The target was the arsenate-mycothiol transferase ArsC2 from Planctomycetota: MKRVLILCTGNSCRSQMAEGLWNSLGQPTWEAVSAGSRPAGYVHPLAVRAMGELGIDISNLVSKSVAPYQNENFDLVVTVCDNAKEDCPVFPGAKLTLHWPFEDPAHAEGNDEEKMVMFRRVRDEIRDTISGYLASGT

The starting binder was a nanobody, numbered sequentially along its chain: EVQLVESGGGLVQPGRSLTLSCAASGFTSDNYLMGWYRQAPGKQRELVAAIYSDITKYADSVKGRFTISRDNAKNSIYLQMNSLRPEDTALYYCAAYDYDDDYRLYWGQGTQVTVSS

Here is the predicted structure of the unmutated complex.
């Protein structure tokens, strides 16, 4: 079984949705975990809602620090934050690192329904990127 | 500058109730998660309850006994704590995470709740 560590800044939206999608799409080959450099401590409720629309329950996942993972081995580390707009975490000593920048949907404006448009868009972009990676022979 | 000021802690007997308050100021947006954490002596700080918009989340240990609420006019959150038990004894912290401002988690100074005969 291969292990992927998915990193973003808050570990509340992008990397949590990516963790859920990777564990759903990558079975039985992959185990995904996620972490953040500045964790919120709580998965964003609109990320939970967006994933729930796909039948994937992330409501019990935890927003957590990357620090404990520095001593673990991963086959792949993926950063999903946007280096142009934020300080993305680095993971020294990773065997293989990929960078897939996505917009942070938590910055969306408006009421919750208006914000959901951005959460769905980013969710779907992440899903398509993971699906493409897995289909390429991994 | 962001400030969180807690109040309402105290010493109470088991089975009684308390209400904690947290007044927030200095936020530049309304896009933030607020909540209550607690830390008992010798233990790690743990989430008790959180609120974002009208969506709430509770730790399993407090479900059905504690209720978090928000008053937007006063820019405050509250924790109604019913049926208090000795294991609820802890320093209770108000916290806020501002999704729009550098991903910072802000903490109040804490208010002590002691549940004892």
């Amino acid at each position: 079984m291969k292990r992927v560590l998915i990193l973003c800044t808050g570990n509340s939206c992008r990397s949590q949705m990516a963790e859920g999608l990777w564990n759903s799409l990558g079975q039985p080959t992959w185990e995904a975990v996620s972490a953040g450099s500045r964790p919120a401590g709580y998965v964003h409720p609109l990320a939970v809602r967006a994933m729930g629309e796909l039948g994937i329950d992330i409501s019990n996942l935890v927003s957590k620090s990357v620090a404990p993972y520095q001593n673990e081995n991963f086959d792949l580390v993926v950063t999903v934050c946007d280096n142009a707009k934020e300080d993305c975490p680095v993971f020294p000593g990773a065997k293989l690192t990929l960078h897939w920048p996505f917009e942070d949907p938590a910055h969306a404006e408006g009421n919750d329904e208006e914000k959901m448009v951005m959460f769905r868009r980013v969710r779907d972009e992440i899903r398509d990127t993971i699906s493409g990676y897995l289909a390429s022979g991994t | 500058e962001v400030q969180l000021v807690e109040s309402g802690g105290g010493l109470v007997q088991p089975g009684r109730s308390l209400t904690l308050s947290c007044a927030a100021s200095g936020f530049t947006s309304d896009n933030y998660l607020m909540g209550w954490y607690r830390q008992a002596p010798g233990k790690q700080r743990e989430l008790v309850a959180a609120i974002y918009s009208d969506i709430t989340k509770y730790a399993d240990s407090v479900k059905g006994r504690f209720t978090i609420s928000r008053d937007n006019a006063k820019n405050s959150i509250y924790l109604q704590m019913n049926s208090l038990r000795p294991e609820d004894t802890a320093l209770y912290y108000c916290a806020a995470y501002d999704y729009d401002d550098d991903y910072r988690l802000y903490w109040g100074q804490g208010t002590q709740v002691t549940v004892s005969s």

All structures and effects on binding described here were computed, and none was measured.

The first round changed binder Tyr99 to Pro. This CDR3 tyrosine lay against target His44 and Ala106, and its backbone hydrogen-bonded to target His107. The variant scored far below the starting design, which remained the reference, and could not be placed reliably on the target. Proline lacks both an aromatic ring and an amide hydrogen, and it constrains the backbone, so packing and loop shape may have suffered together.

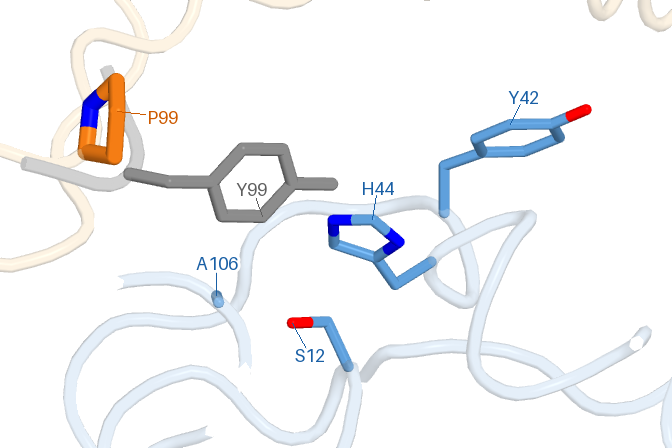
Tyr99 to Pro, overlaid on the reference pose, with the old side chain gray, the new one orange, and target Ser12, Tyr42, His44 and Ala106 blue. Each close-up shows one of several predicted models, with close polar atoms joined by dashes; the text follows the consensus of the predictions, so the two can differ.

The second round combined Asn31 to Trp in CDR1 with Tyr97 to Gln in CDR3. Asn31 hydrogen-bonded to the backbone of target Ala106, while Tyr97 bonded to that of target Arg38 and covered Pro39 and Ala40. The calculation strongly disfavored the pair. No dependable complex emerged, and either the added bulk or the lost ring could have been responsible.

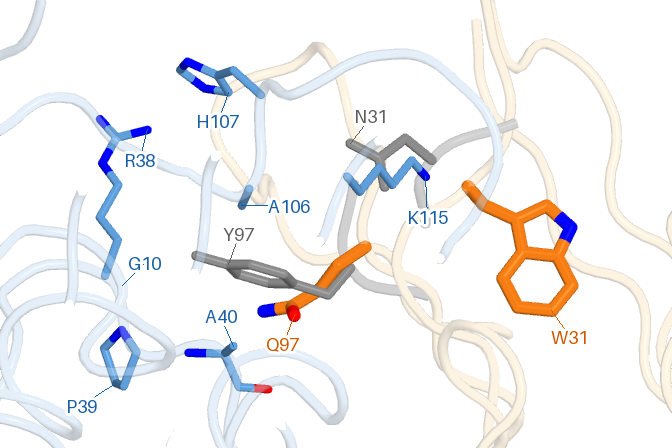
Asn31 to Trp and Tyr97 to Gln on the reference pose, with target Arg38, Pro39, Ala40 and Ala106.

Next, Asn31 to Gln lengthened the amide that met target Ala106, and Tyr103 to His replaced a CDR3 ring that touched target Thr9 and Arg38 and hydrogen-bonded to Glu86 and Asp104. By the model, this variant was far less likely to bind. Its placement was uncertain. Altered reach might have broken hydrogen bonds at either site, but the effects could not be separated.

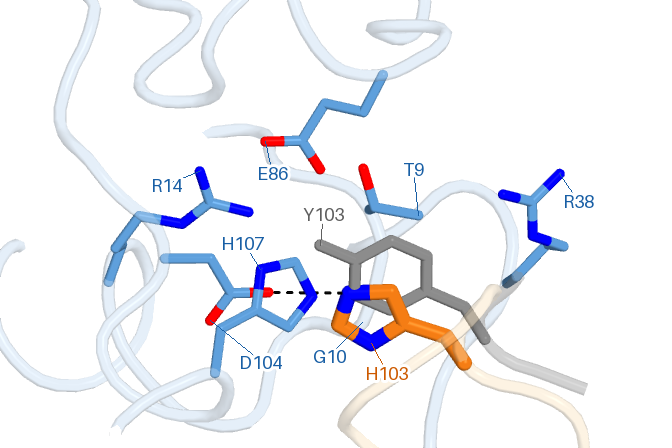
Tyr103 to His, with target Thr9, Arg38, Glu86 and Asp104.

Round four changed Tyr52 to Gln in CDR2, where the ring rested on target His44 and Pro45 and the residue hydrogen-bonded to Lys115. The edit was predicted to be highly deleterious and left no well-defined binding mode. Glutamine can still form hydrogen bonds, which suggested that the ring's flat surface or reach mattered.

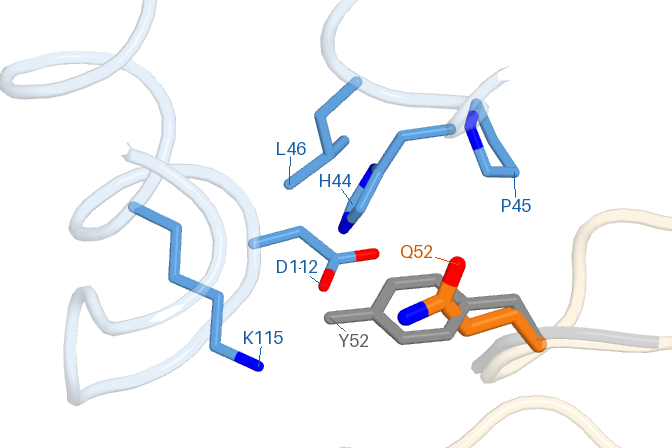
Tyr52 to Gln on the reference pose, with target His44, Pro45 and Lys115.

In round five, Tyr103 to Arg replaced the binder's hydrogen-bond partner for target Glu86 and Asp104. It was predicted to be roughly neutral and was not kept. Arginine retained contact with target Thr9, hydrogen-bonded to Ser12 and formed a salt bridge with Asp104, but it also approached target Arg14. Repulsion there, along with the lost tyrosine contacts, may have cancelled the gains.

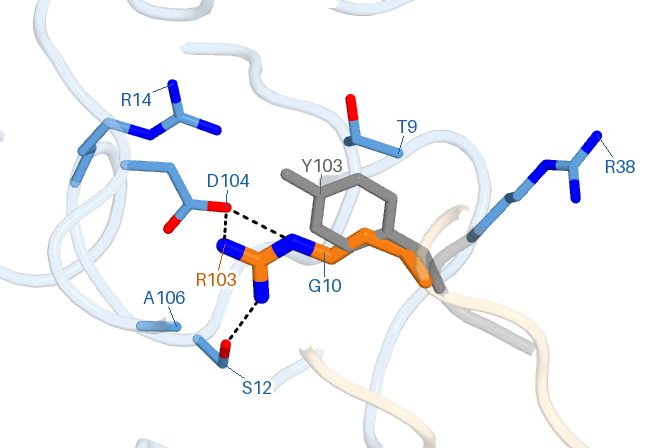
Tyr103 to Arg, with target Thr9, Ser12, Arg14 and Asp104.

Round six changed the same residue, Tyr103 to Ser, removing the ring from between target Thr9, Arg38 and the two acids. The variant scored below the reference. The model did not settle on an orientation; serine was probably too short to reach the tyrosine's partners.

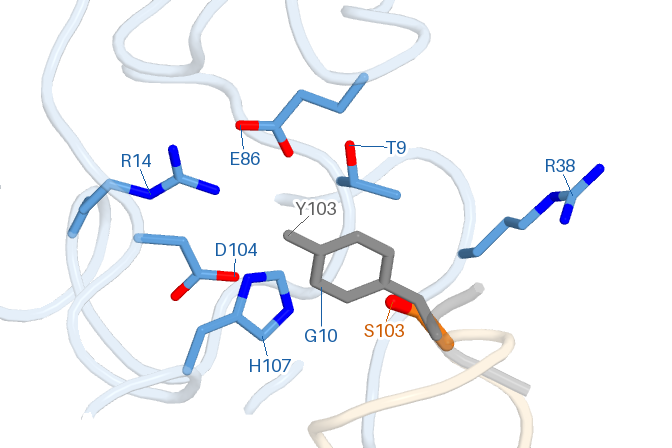
Tyr103 to Ser, with target Thr9, Arg38, Glu86 and Asp104.

Tyr52 to Ser followed, at the binder position that met target His44, Pro45 and Lys115. It was heavily disfavored by the calculation, and no trustworthy pose was found. As with glutamine, a polar group apparently could not stand in for a ring spread over histidine and proline.

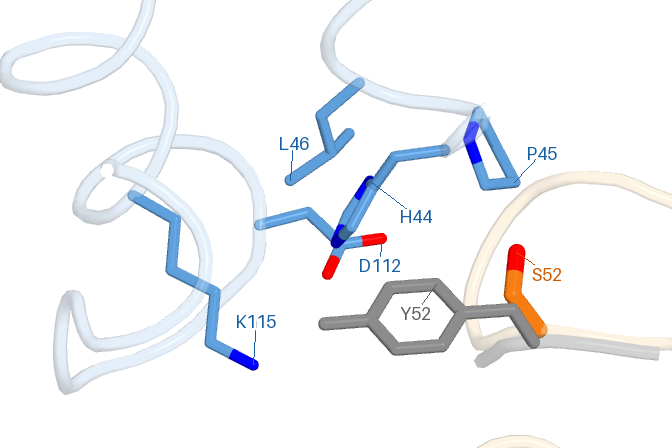
Tyr52 to Ser on the reference pose, with target His44, Pro45 and Lys115.

Round eight paired Tyr32 to Ile with Leu33 to Ile in CDR1. Tyr32 had no consistent contact with the target, whereas Leu33 leaned on target Tyr42. The pair scored above the reference, and both edits were carried forward. Ile32 likewise found no regular partner, and Ile33 still met Tyr42.

Elsewhere, binder Tyr99 and Asp100 gained hydrogen bonds to target Ser12 and His107, respectively. Bonds were lost from binder Ser53 to target Asp112, from binder Lys57 to the target's Ser59 backbone, and from the Tyr99 backbone to His107. The β-branched isoleucines may have adjusted the loop and thus the binder's seating, though neither could be credited alone.

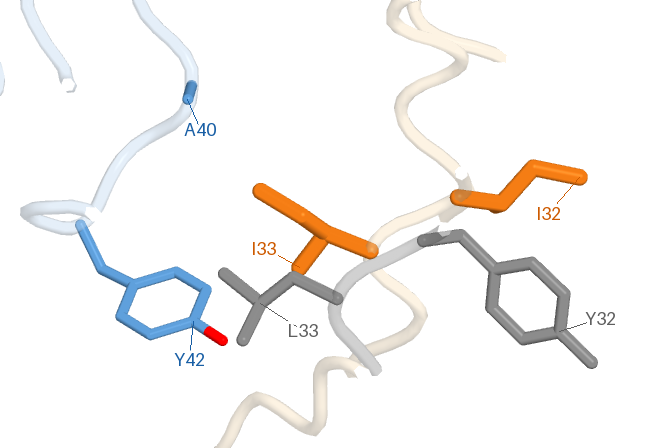
Tyr32 to Ile and Leu33 to Ile, with target Ala40 and Tyr42.

On this new reference, round nine changed Lys57 to Tyr, at a CDR2 position that lay against target Tyr42. The variant was less likely to bind, by the model. The new ring made no lasting target contact, suggesting that the flexible lysine reached a surface that a rigid ring could not.

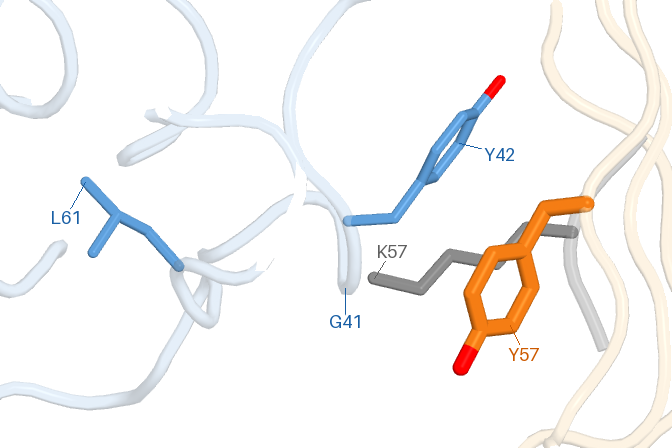
Lys57 to Tyr, with target Gly41, Tyr42 and Leu61.

Round ten changed Tyr103 to Lys. In the reference, the tyrosine touched target Thr9 and Arg38 and hydrogen-bonded to Glu86, Asp104 and now His107. The calculation strongly favored the edit, and the variant became the reference. Lys103 itself made only a backbone hydrogen bond to target Arg38.

Binder Ile33, however, now reached target Pro45, the backbone of binder Gly35 bonded to target Tyr42, and framework Tyr37 bonded to the backbone of target Gly41. Binder Tyr97 lost its hold on target Arg38 and Pro39, and Asp100 lost its bond to His107. The exchange may have let the binder settle toward Tyr42. A long cation might also suit the nearby acids better than serine had, but no salt bridge appeared, and the contacts did not fully explain the gain.

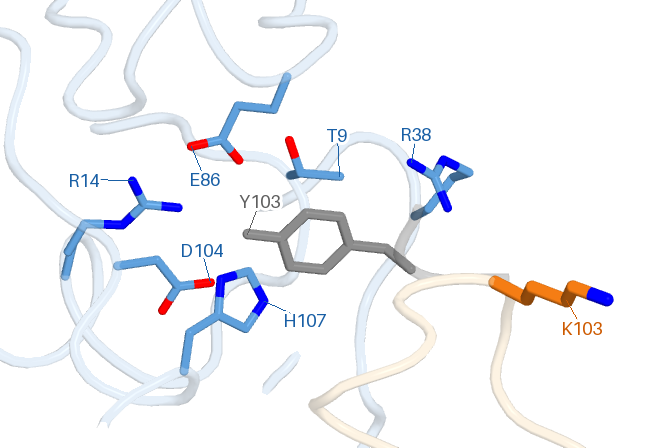
Tyr103 to Lys, with target Arg38, Glu86, Asp104 and His107.

In round eleven, the edit was Tyr99 to Ser. The tyrosine sat against target Ser12, His44 and Ala106, hydrogen-bonded to Ser12, and had regained its backbone bond to His107. The variant scored far below the reference and had no clear docking geometry. Because serine retains an ordinary backbone, the missing ring was the likeliest cause shared with the earlier proline edit.

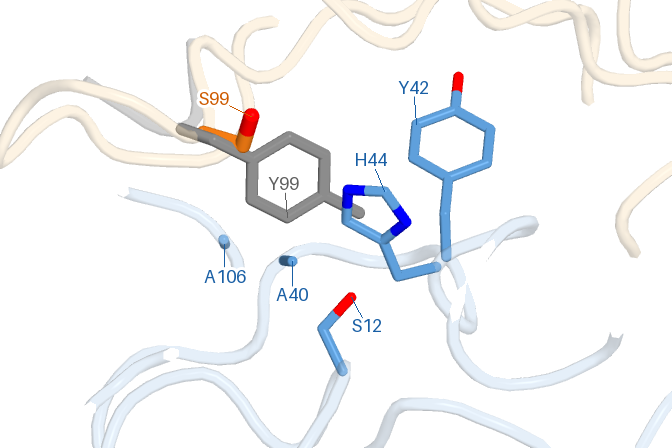
Tyr99 to Ser on the reference pose, with target Ser12, His44 and Ala106.

Round twelve joined Ile33 to Tyr with Tyr52 to His. Ile33 contacted target Tyr42 and Pro45, while Tyr52 spanned target His44, Pro45 and Leu46 and bonded to Lys115. Together the edits were predicted to be severely deleterious. The complex was too uncertain to interpret. Crowding at binder position 33 and a smaller, more polar ring at 52 were both plausible causes.

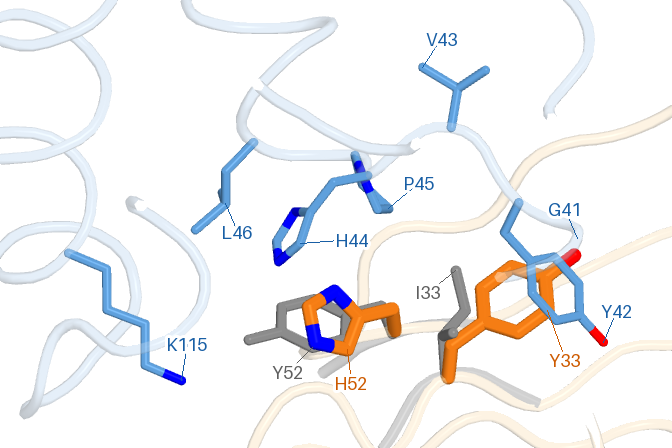
Ile33 to Tyr and Tyr52 to His on the reference pose, with target Tyr42, His44, Pro45 and Lys115.

Ile55 to Trp in CDR2 and Ala96 to Met in CDR3 came next. Ile55 rested on target Pro45, and Ala96 only grazed target Tyr42. The calculation disfavored this combination. Trp55 kept Pro45 and added target Arg49, Met96 remained marginal, and binder Asp102 came close to the like-charged target Asp104. The larger side chains may have shifted the binder into that repulsion while adding little useful packing.

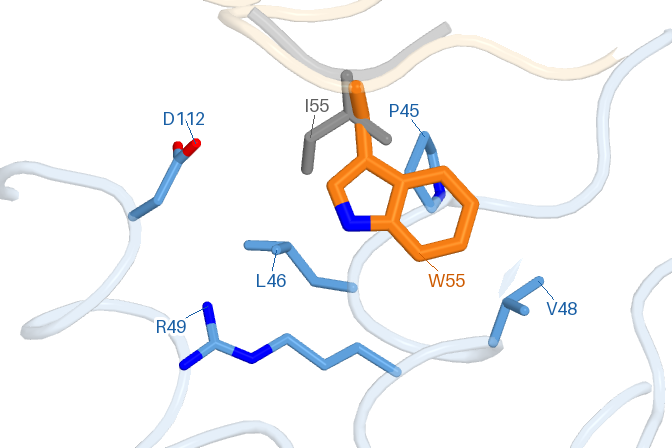
Ile55 to Trp, with target Pro45, Leu46 and Arg49.

Round fourteen changed Asn31 to Ile, at the binder residue that hydrogen-bonded to the backbone of target Ala106. By the model, binding became much less likely, and no reliable arrangement was obtained. An isoleucine side chain cannot make that bond, so a short polar anchor seemed important, in keeping with both earlier paired edits involving this position.

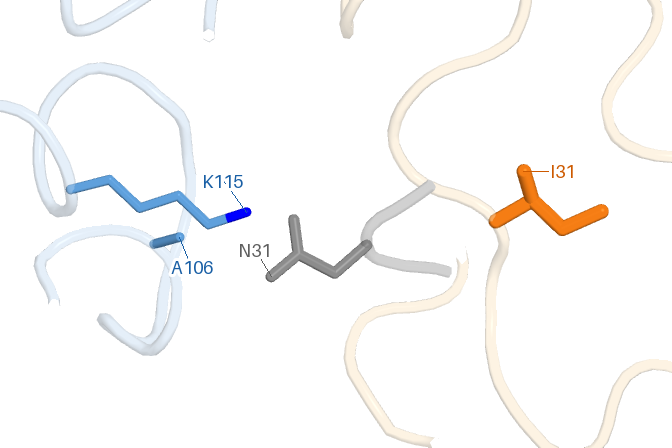
Asn31 to Ile on the reference pose, with target Ala106 and Lys115.

Round fifteen changed Asp100 to Tyr in CDR3, where the aspartate only brushed target Ala106 and His107. The variant scored far below the reference. Tyr100 did lie against His107, so the contacts did not explain the drop; the aspartate may have contributed through its charge or by shaping the loop.

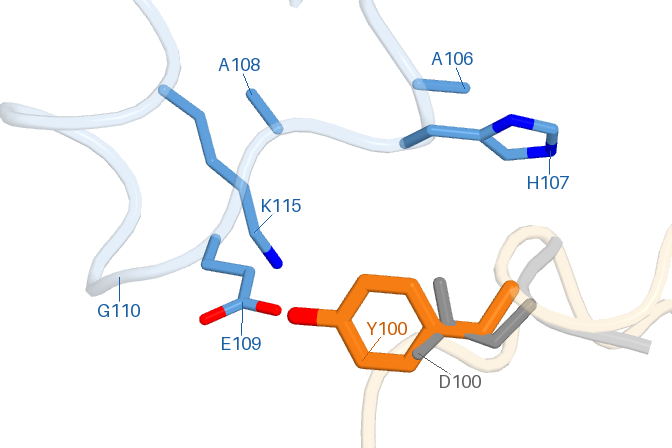
Asp100 to Tyr, with target Ala106, His107, Glu109 and Lys115.

The best design overall carried Tyr32 to Ile, Leu33 to Ile and Tyr103 to Lys. It scored far above the start, and its confidently modelled interface again included the hydrogen bonds from binder Ser53 and Lys57. Its sequence was: EVQLVESGGGLVQPGRSLTLSCAASGFTSDNIIMGWYRQAPGKQRELVAAIYSDITKYADSVKGRFTISRDNAKNSIYLQMNSLRPEDTALYYCAAYDYDDDKRLYWGQGTQVTVSS

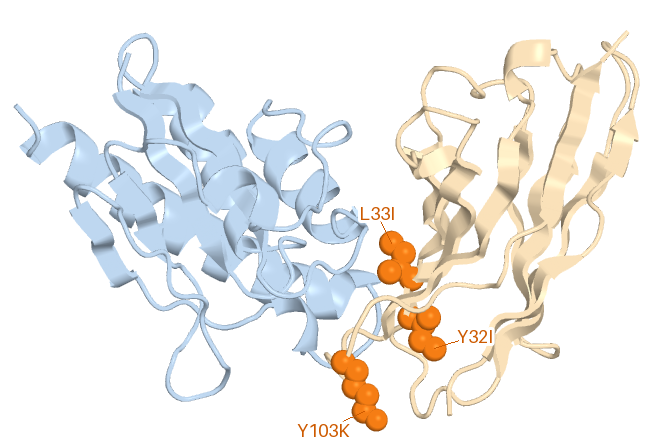
The final complex, with the target pale blue, the binder pale orange and the side chains that differ from the start as orange spheres.

The predictions favored a binder that covered the target's Tyr42, His44 and Pro45 with aromatic and modestly sized aliphatic side chains. Binder Ile33, Tyr37, Leu47, Ala50 and Tyr97 gathered around Tyr42, Ile55 met Pro45, and tyrosines at 52 and 99 combined packing on His44 with hydrogen bonds to other target residues. Around this core, the model preferred to keep Asn31 for the target's Ala106 backbone, a flexible lysine at 57 and aspartate at 100. Isoleucines at 32 and 33 were favored as a pair, and lysine was the preferred residue tried at 103, despite touching less of the target than tyrosine.

The predictions argued against replacing Tyr52 or Tyr99 with smaller nonaromatic residues, putting a hydrophobe at 31, shortening 103 to serine, placing tyrosine at 57 or 100, or enlarging 55 and 96 together.